# Fitting a nanobody to a Bacteroidota lipoprotein

A protein surface that mixes hydrocarbon side chains with charges and amides poses a double problem: a partner must cover the nonpolar parts while compensating any polar group it strips of water. The target here, a probable lipoprotein from Bacteroidota, presented such a surface to a nanobody.

Target: MEKLKFTLLSLCFVLFSCKNDMKFEKSGWNQKGDLNSYKNRENMLEDLTNNHKLKGISYSKVIDLLGLPENYSDEKFNTLSYNIVTEYGNDIDPVYIKILEIKLTKDSIVENYKIVEIEN

Starting nanobody: QVQLQESGGGLVQAGGSLRLSCAASGNILRINIMGWYRQAPGKEREFVASITSSGRTFYADSVKGRFTISRDNAKNTVYLQMNSLKPEDTAVYYCAVTVDISPRGLIGDEYWGQGTQVTVSS

Backbone model:
């Protein structure tokens, strides 16, 4: 743990700064980039999860903070999905997806969240 | 490429009712979430209600019990029935939808209407 963490920090120093240091800001979170991607979401994610309360807030507060999610999954029961990274190859389906999944209780309160990566 | 058209706003006395409609048109693969926001003068836009493709509904605390969201998937239209209206419900009401932009439904995009005014007089 500590050796890996130190090595990653040294690598970021050598390869210039890490991209996970933007402060969360609602307008920046919703700023679009190329190909229906979001310009800043990946860079804001650490600040969002560390410095903004997500667990225990209501659905309406999540929507006020983040906007409408891109998906709601019945298969995952009360799970909202926000696109973080989407990479296309030469296909109409993406080759890599990073999403923020927010799971709600039956009373529509944030129970937990996780970062999900899907590589195809 | 998706257009949203709100209608049904207007002036109503406190205690009255209005029904808002929002029809989505254009090149639409599948609409996932439809919802309503509102913005009163000098205030930030706030969430009002949303409805998923399976019909699950969510409401802001300030409107729960008075407003009902519904959708007609065949018409790509969302409705907001607003009952027991109060002067504090006065705002521009915006329709918003998320649509799938890939065949597997993993990626969506968000579209907004131009808004419809609701004014509730005391």
């Amino acid at each position: 743990m500590e050796k890996l963490k130190f090595t990653l920090l040294s690598l970021c120093f050598v390869l210039f700064s890490c991209k996970n240091d933007m402060k969360f800001e609602k307008s920046g979170w919703n700023q679009k980039g190329d190909l229906n991607s979001y310009k800043n979401r990946e860079n804001m994610l650490e600040d969002l999860t560390n410095n903004h309360k997500l667990k225990g807030i209501s659905y309406s507060k999540v929507i006020d903070l983040l906007g409408l999610p891109e998906n709601y999954s019945d298969e995952k029961f009360n799970t909202l999905s926000y696109n973080i990274v989407t990479e296309y190859g030469n296909d109409i389906d993406p080759v890599y997806i990073k999403i923020l999944e927010i799971k709600l209780t039956k009373d529509s309160i944030v129970e937990n969240y996780k970062i999900v990566e899907i590589e195809n | 490429q998706v257009q949203l058209q709100e209608s049904g706003g207007g002036l109503v006395q406190a205690g009255g009712s209005l029904r808002l409609s929002c029809a989505a048109s254009g090149n639409i693969l599948r609409i996932n979430i439809m919802g309503w926001y509102r913005q009163a003068p000098g205030k930030e836009r706030e969430f009002v209600a949303s409805i998923t493709s399976s019909g699950r509904t969510f409401y802001a605390d300030s409107v729960k019990g008075r407003f009902t969201i519904s959708r007609d998937n065949a018409k790509n239209t969302v409705y907001l029935q607003m009952n027991s209206l109060k002067p504090e419900d006065t705002a521009v009401y915006y329709c918003a939808v998320t649509v799938d932009i890939s065949p597997r439904g993993l990626i969506g995009d968000e579209y907004w209407g131009q808004g419809t005014q609701v004014t509730v007089s005391s």

All structures and binding effects were computed, and only experiments could confirm them. Numbering is sequential along each chain, and residues belong to the nanobody unless assigned to the target. Each trial modified the incumbent, the best design so far.

## N32Y + S102M + R104K

In CDR1, Asn32 hydrogen-bonded to the target's Asn71 and Tyr72 backbone. In CDR3, Ser102 grazed target Ile92 and Asp93, and Arg104 rested against that aspartate. The variant's predicted grip loosened greatly, and it was discarded. No reliable binding geometry emerged. Losing the asparagine's hydrogen bonds may have contributed, but the mutations were not separated.

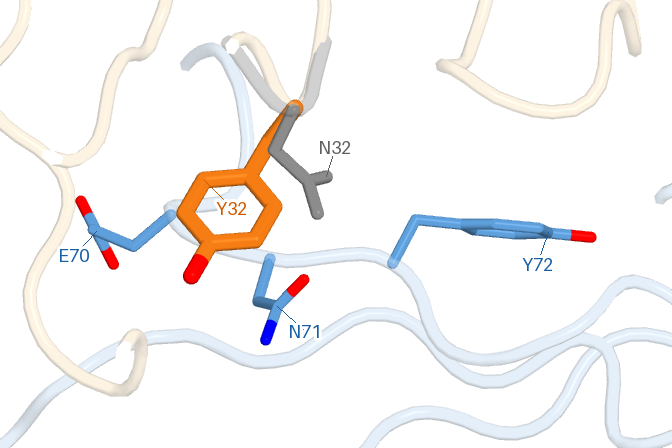
N32Y beside target Glu70, Asn71 and Tyr72, with the old side chain gray, the new one orange and target residues blue. Dashes in these pictures mark polar contacts in a single prediction; the text counts only contacts that most of the models share.

## T52K + P103A + G108H

Thr52 in CDR2 lay against target Tyr72. In CDR3, Pro103 met target Ile92, and Gly108 skimmed target Glu70 and Asn83. Computed affinity was far below the incumbent's, and the complex could not be modelled convincingly. Enlarging two small interface residues may have crowded the site.

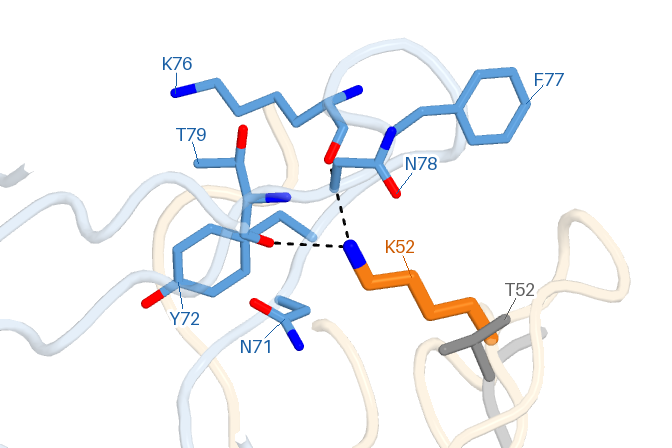
T52K near target Tyr72, Phe77 and Asn78.

## E110Q

Glu110 in CDR3 made only glancing contact with target Lys32 and Leu68. After this mutation, predicted binding improved, and the variant became the incumbent. Gln110 packed against target Leu68 and hydrogen-bonded to its backbone and to target Glu70. Thr98 and Gly108 also gained hydrogen bonds. Exchanging a carboxylate for an amide probably relieved repulsion from target Glu70 while supplying a hydrogen-bond donor of similar size.

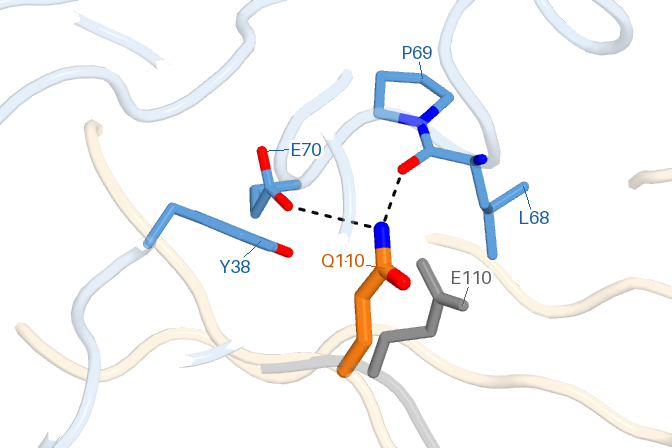
E110Q with target Tyr38, Leu68, Pro69 and Glu70.

## N32W + I107L + D109W

Asn32 bonded to the backbone of target Tyr72. In CDR3, Ile107 nestled among target Asn83, Thr86, Pro94 and Ile97, while Asp109 formed a salt bridge with target Lys32. The variant was predicted to bind less strongly than the incumbent. Trp109 spread over target Lys32 and Asn36 through Tyr38, but the salt bridge and the bond from position 32 vanished, and Leu107 retained only target Thr86. Added aromatic surface apparently did not repay those losses.

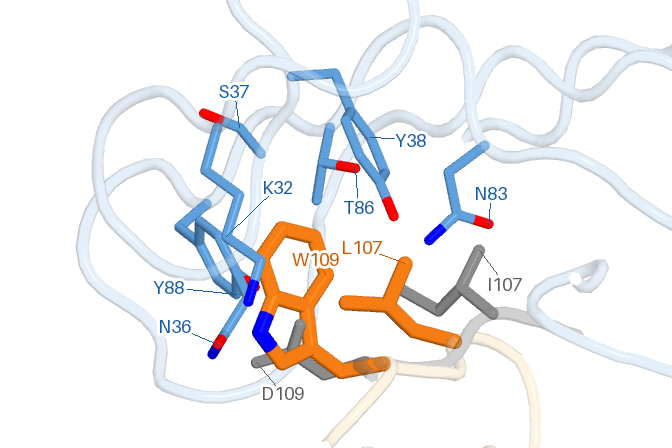
I107L + D109W among target Lys32, Asn36, Tyr38 and Thr86.

## V97T + P103A

These CDR3 residues were peripheral, Val97 brushing target Leu68 and Pro103 target Asp93. The modelled grip loosened, so the incumbent stood. Thr97 remained marginal, Ala103 had no lasting contact, and Thr98 lost its bond to the backbone of target Glu70. An indirect change in loop shape was a plausible cause.

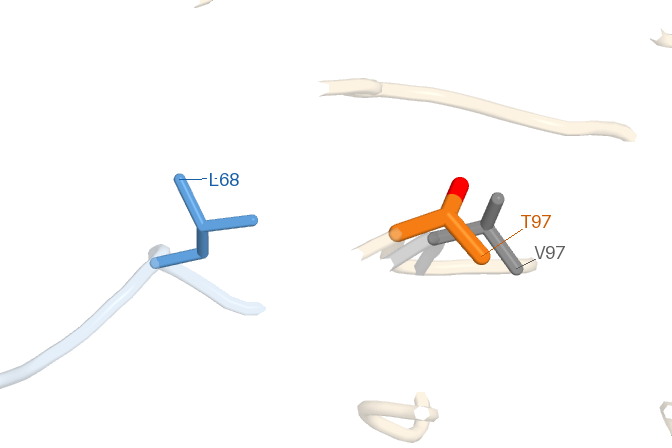
V97T beside target Leu68.

## N32K + S50M + G108Y

Each original residue made a hydrogen bond: Asn32 to the backbone of target Tyr72, Ser50 in CDR2 to target Tyr59, and the Gly108 backbone to target Asn83. Predicted affinity was about the same, and the incumbent was retained. All three bonds disappeared, but Met50 settled against target Ile63, Leu68 and Pro69, and Tyr108 against target Glu70 and Asn71. New packing may have balanced the polar losses.

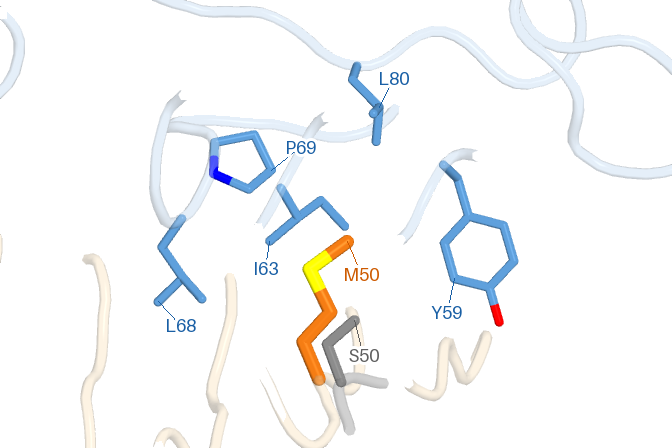
S50M with target Tyr59, Ile63, Leu68 and Pro69.

## G105L + D109E

In CDR3, the Gly105 backbone bonded to target Asn71, while Asp109 paired with target Lys32 and touched target Asn36. Computed binding improved, and both mutations were carried forward. Leu105 reached target Pro94, and Asp100 now bonded to target Asn71. Glu109 kept the asparagine contact but lacked the salt bridge. Covering the proline ring with leucine may have helped, although neither mutation was tested alone.

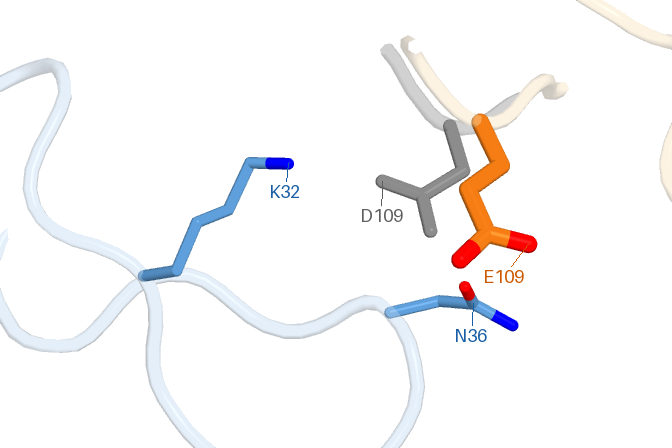
D109E near target Lys32 and Asn36.

## N32I + V97M + L105V

Asn32 engaged target Asn71 and Tyr72, Val97 grazed target Leu68, and Leu105 covered target Pro94. The variant was expected to bind far less strongly than the incumbent. Ile32 lost the hydrogen bond, Met97 stayed peripheral, and Val105 made no persistent contact. Valine was probably too short to replace leucine, though its share of the damage was unresolved.

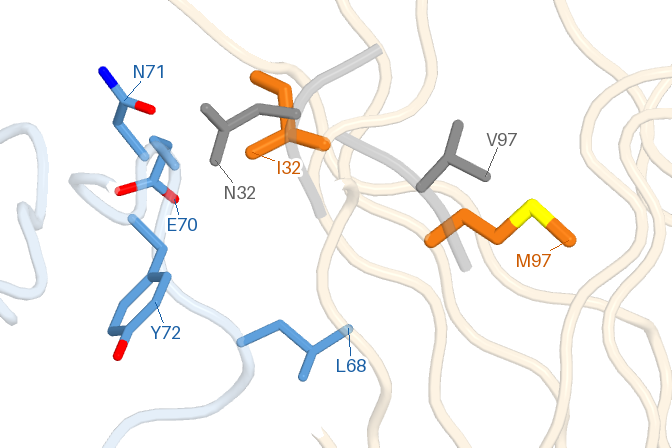
N32I + V97M with target Leu68, Glu70, Asn71 and Tyr72.

## R56S + F58V + S102N

In CDR2, Arg56 hydrogen-bonded to the target's Tyr72, Asn78, Ser108 and Lys106 backbone, while Phe58 lay against target Tyr59, Tyr72, Leu104 and Ser108. Ser102 skimmed target Asp93. The predicted grip tightened, giving a new incumbent.

Ser56 disengaged, Val58 met target Tyr59 and Ser60, and Asn102 remained marginal, none of which explained the gain. In CDR1, however, Arg30 gained a salt bridge to target Asp74, Asn32 switched its bond to the backbone of target Glu70, and Ile33 reached target Leu68. A less bulky CDR2 may have let the neighboring loop seat better.

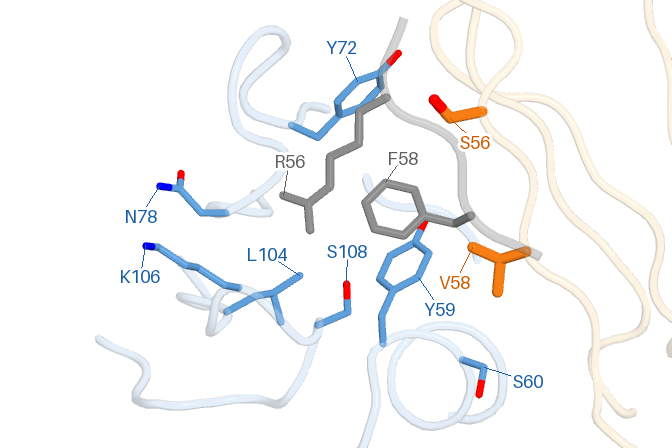
R56S + F58V near target Tyr59, Ser60, Tyr72 and Asn78.

## L106K + I107S + G108L

In CDR3, the Leu106 backbone bonded to target Asn71 and Asn83, and the Gly108 backbone to the latter. Between them, Ile107 covered target Pro94 and Ile97. Modelled affinity fell far below the incumbent's, with no dependable docking arrangement. Polar replacements for two hydrophobic residues, beside a newly bulky one, may have unseated this segment.

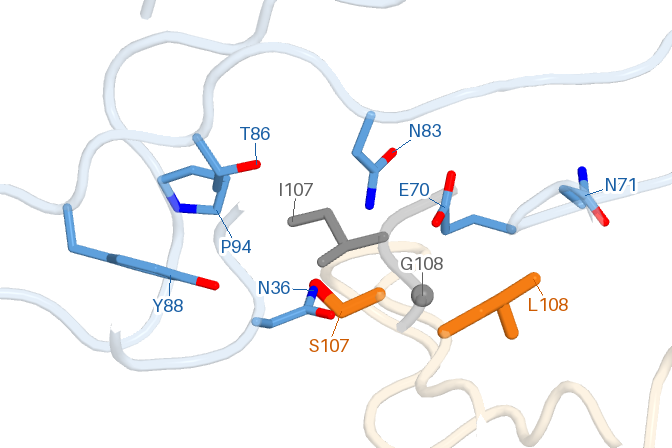
I107S + G108L among target Asn71, Asn83, Thr86 and Pro94.

## L106V + G108F

Leu106 leaned on target Asn71 besides making its backbone bonds, and Gly108 bonded to target Asn83. Predicted binding was greatly reduced, and the pair was dropped. Phe108 kept the backbone bond and met target Glu70 and Asn71, but Val106 lost contact. The nanobody shifted, breaking the Arg30 salt bridge. Either branching near the backbone or aromatic bulk could have displaced it.

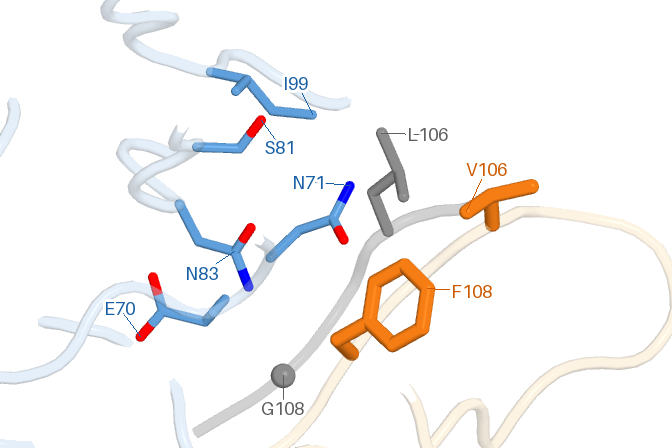
L106V + G108F with target Glu70, Asn71 and Asn83.

## S50M + T98Y + R104L

Ser50 now only brushed the target. Thr98 in CDR3 fitted against target Leu68, Pro69 and Glu70, bonding to the proline's backbone, and Arg104 formed a salt bridge with target Asp93. The variant was computed to bind much less strongly than the incumbent and could not be placed reliably. Because S50M had appeared in a neutral combination, crowding at position 98 or the lost charge seemed likelier causes.

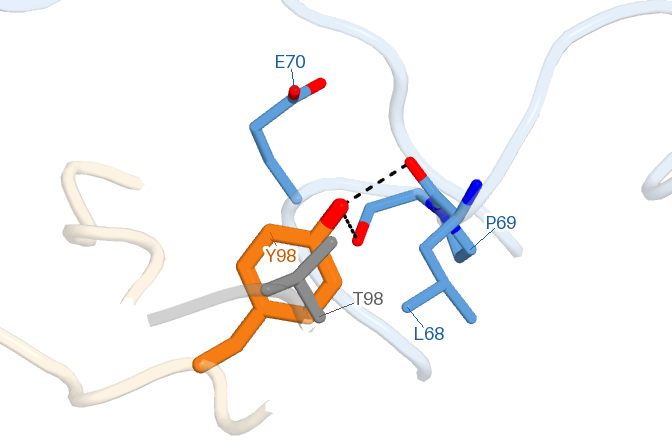
T98Y beside target Leu68, Pro69 and Glu70.

## G108R

Gly108 held target Asn83 through its backbone. The predicted grip loosened sharply, and the mutation was rejected. No credible complex emerged. Size alone was an incomplete explanation, since tyrosine had been tolerated in an earlier combination. Arginine's charge may have been costly to bury, or the available space may have changed.

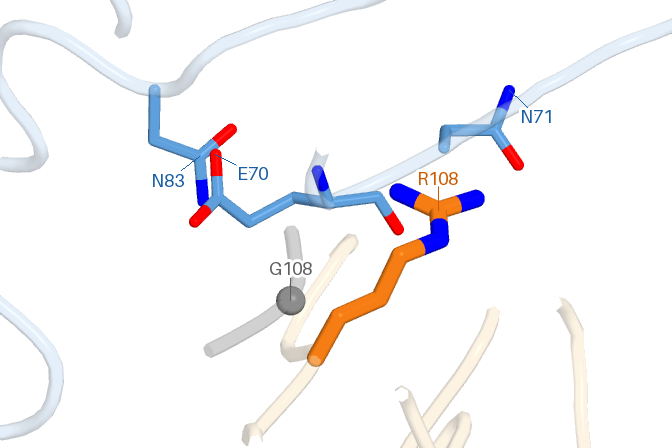
G108R near target Glu70, Asn71 and Asn83.

## S53A + D100I + L106S

Ser53 in CDR2 grazed target Tyr72, Asp100 grazed target Asn71, and Leu106 bonded to target Asn71 and Asn83. Expected affinity was far lower than the incumbent's. Ala53 and Ile100 made no stable contacts, and Ser106 lost the backbone bonds. Leucine's side chain may have positioned that backbone, although Asp100 could also have supported it.

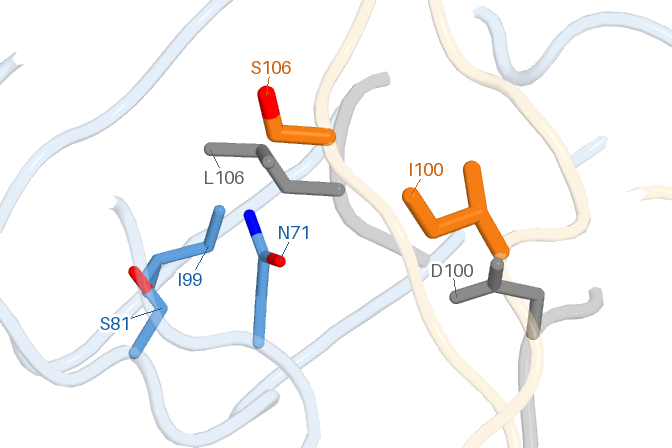
D100I + L106S with target Asn71, Ser81 and Ile99.

## D100E

Asp100 in CDR3 scarcely reached target Asn71. Modelled binding was greatly reduced, leaving the incumbent in place. Glu100 found no steady partner, and Leu106 lost its backbone bond to target Asn71. With charge unchanged, one extra methylene had probably disturbed the loop's conformation.

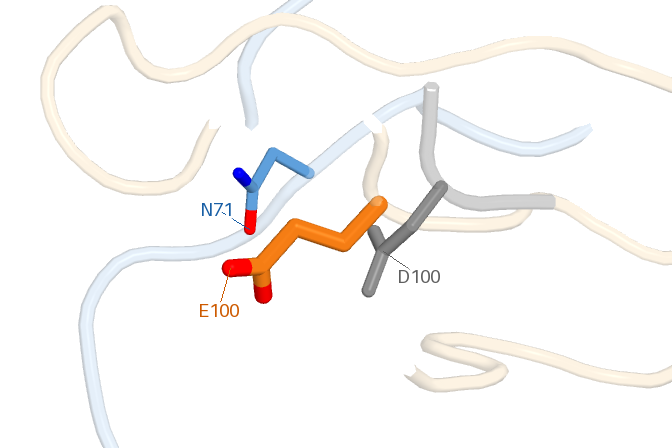
D100E beside target Asn71.

## The resulting nanobody

The best design carried R56S + F58V + S102N + G105L + D109E + E110Q and was predicted to bind far better than the starting nanobody, with a confidently modelled interface.

Final sequence: QVQLQESGGGLVQAGGSLRLSCAASGNILRINIMGWYRQAPGKEREFVASITSSGSTVYADSVKGRFTISRDNAKNTVYLQMNSLKPEDTAVYYCAVTVDINPRLLIGEQYWGQGTQVTVSS

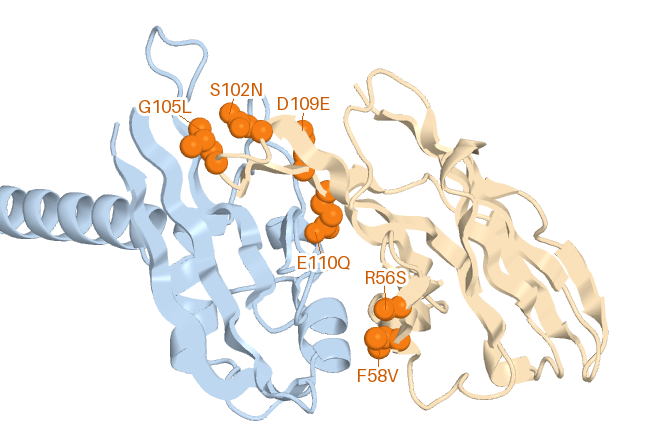
The final complex, with the target pale blue, the nanobody pale orange and mutated side chains as orange spheres.

The predictions favored nonpolar cover in two regions. Ile33, Thr98 and framework Tyr37 and Phe47 lay over the target's Ile63, Leu68 and Pro69, while Leu105 and Ile107 covered its Pro94 and Ile97. Around these, Arg30, Glu44, Arg104 and Glu109 paired with target Asp74, Lys26, Asp93 and Lys32, respectively, and Asn32 bonded to the target's backbone.

The clearest preferences came from single mutations: an amide over an acid at position 110, aspartate over glutamate at 100, and glycine over arginine at 108. Combinations suggested small side chains at 56 and 58, compact threonine at 98, and leucine at 106. The predictions disfavored shortening the hydrophobic residues at 105 to 107, making them polar, or disturbing the CDR3 backbone where it met target Asn71 and Asn83.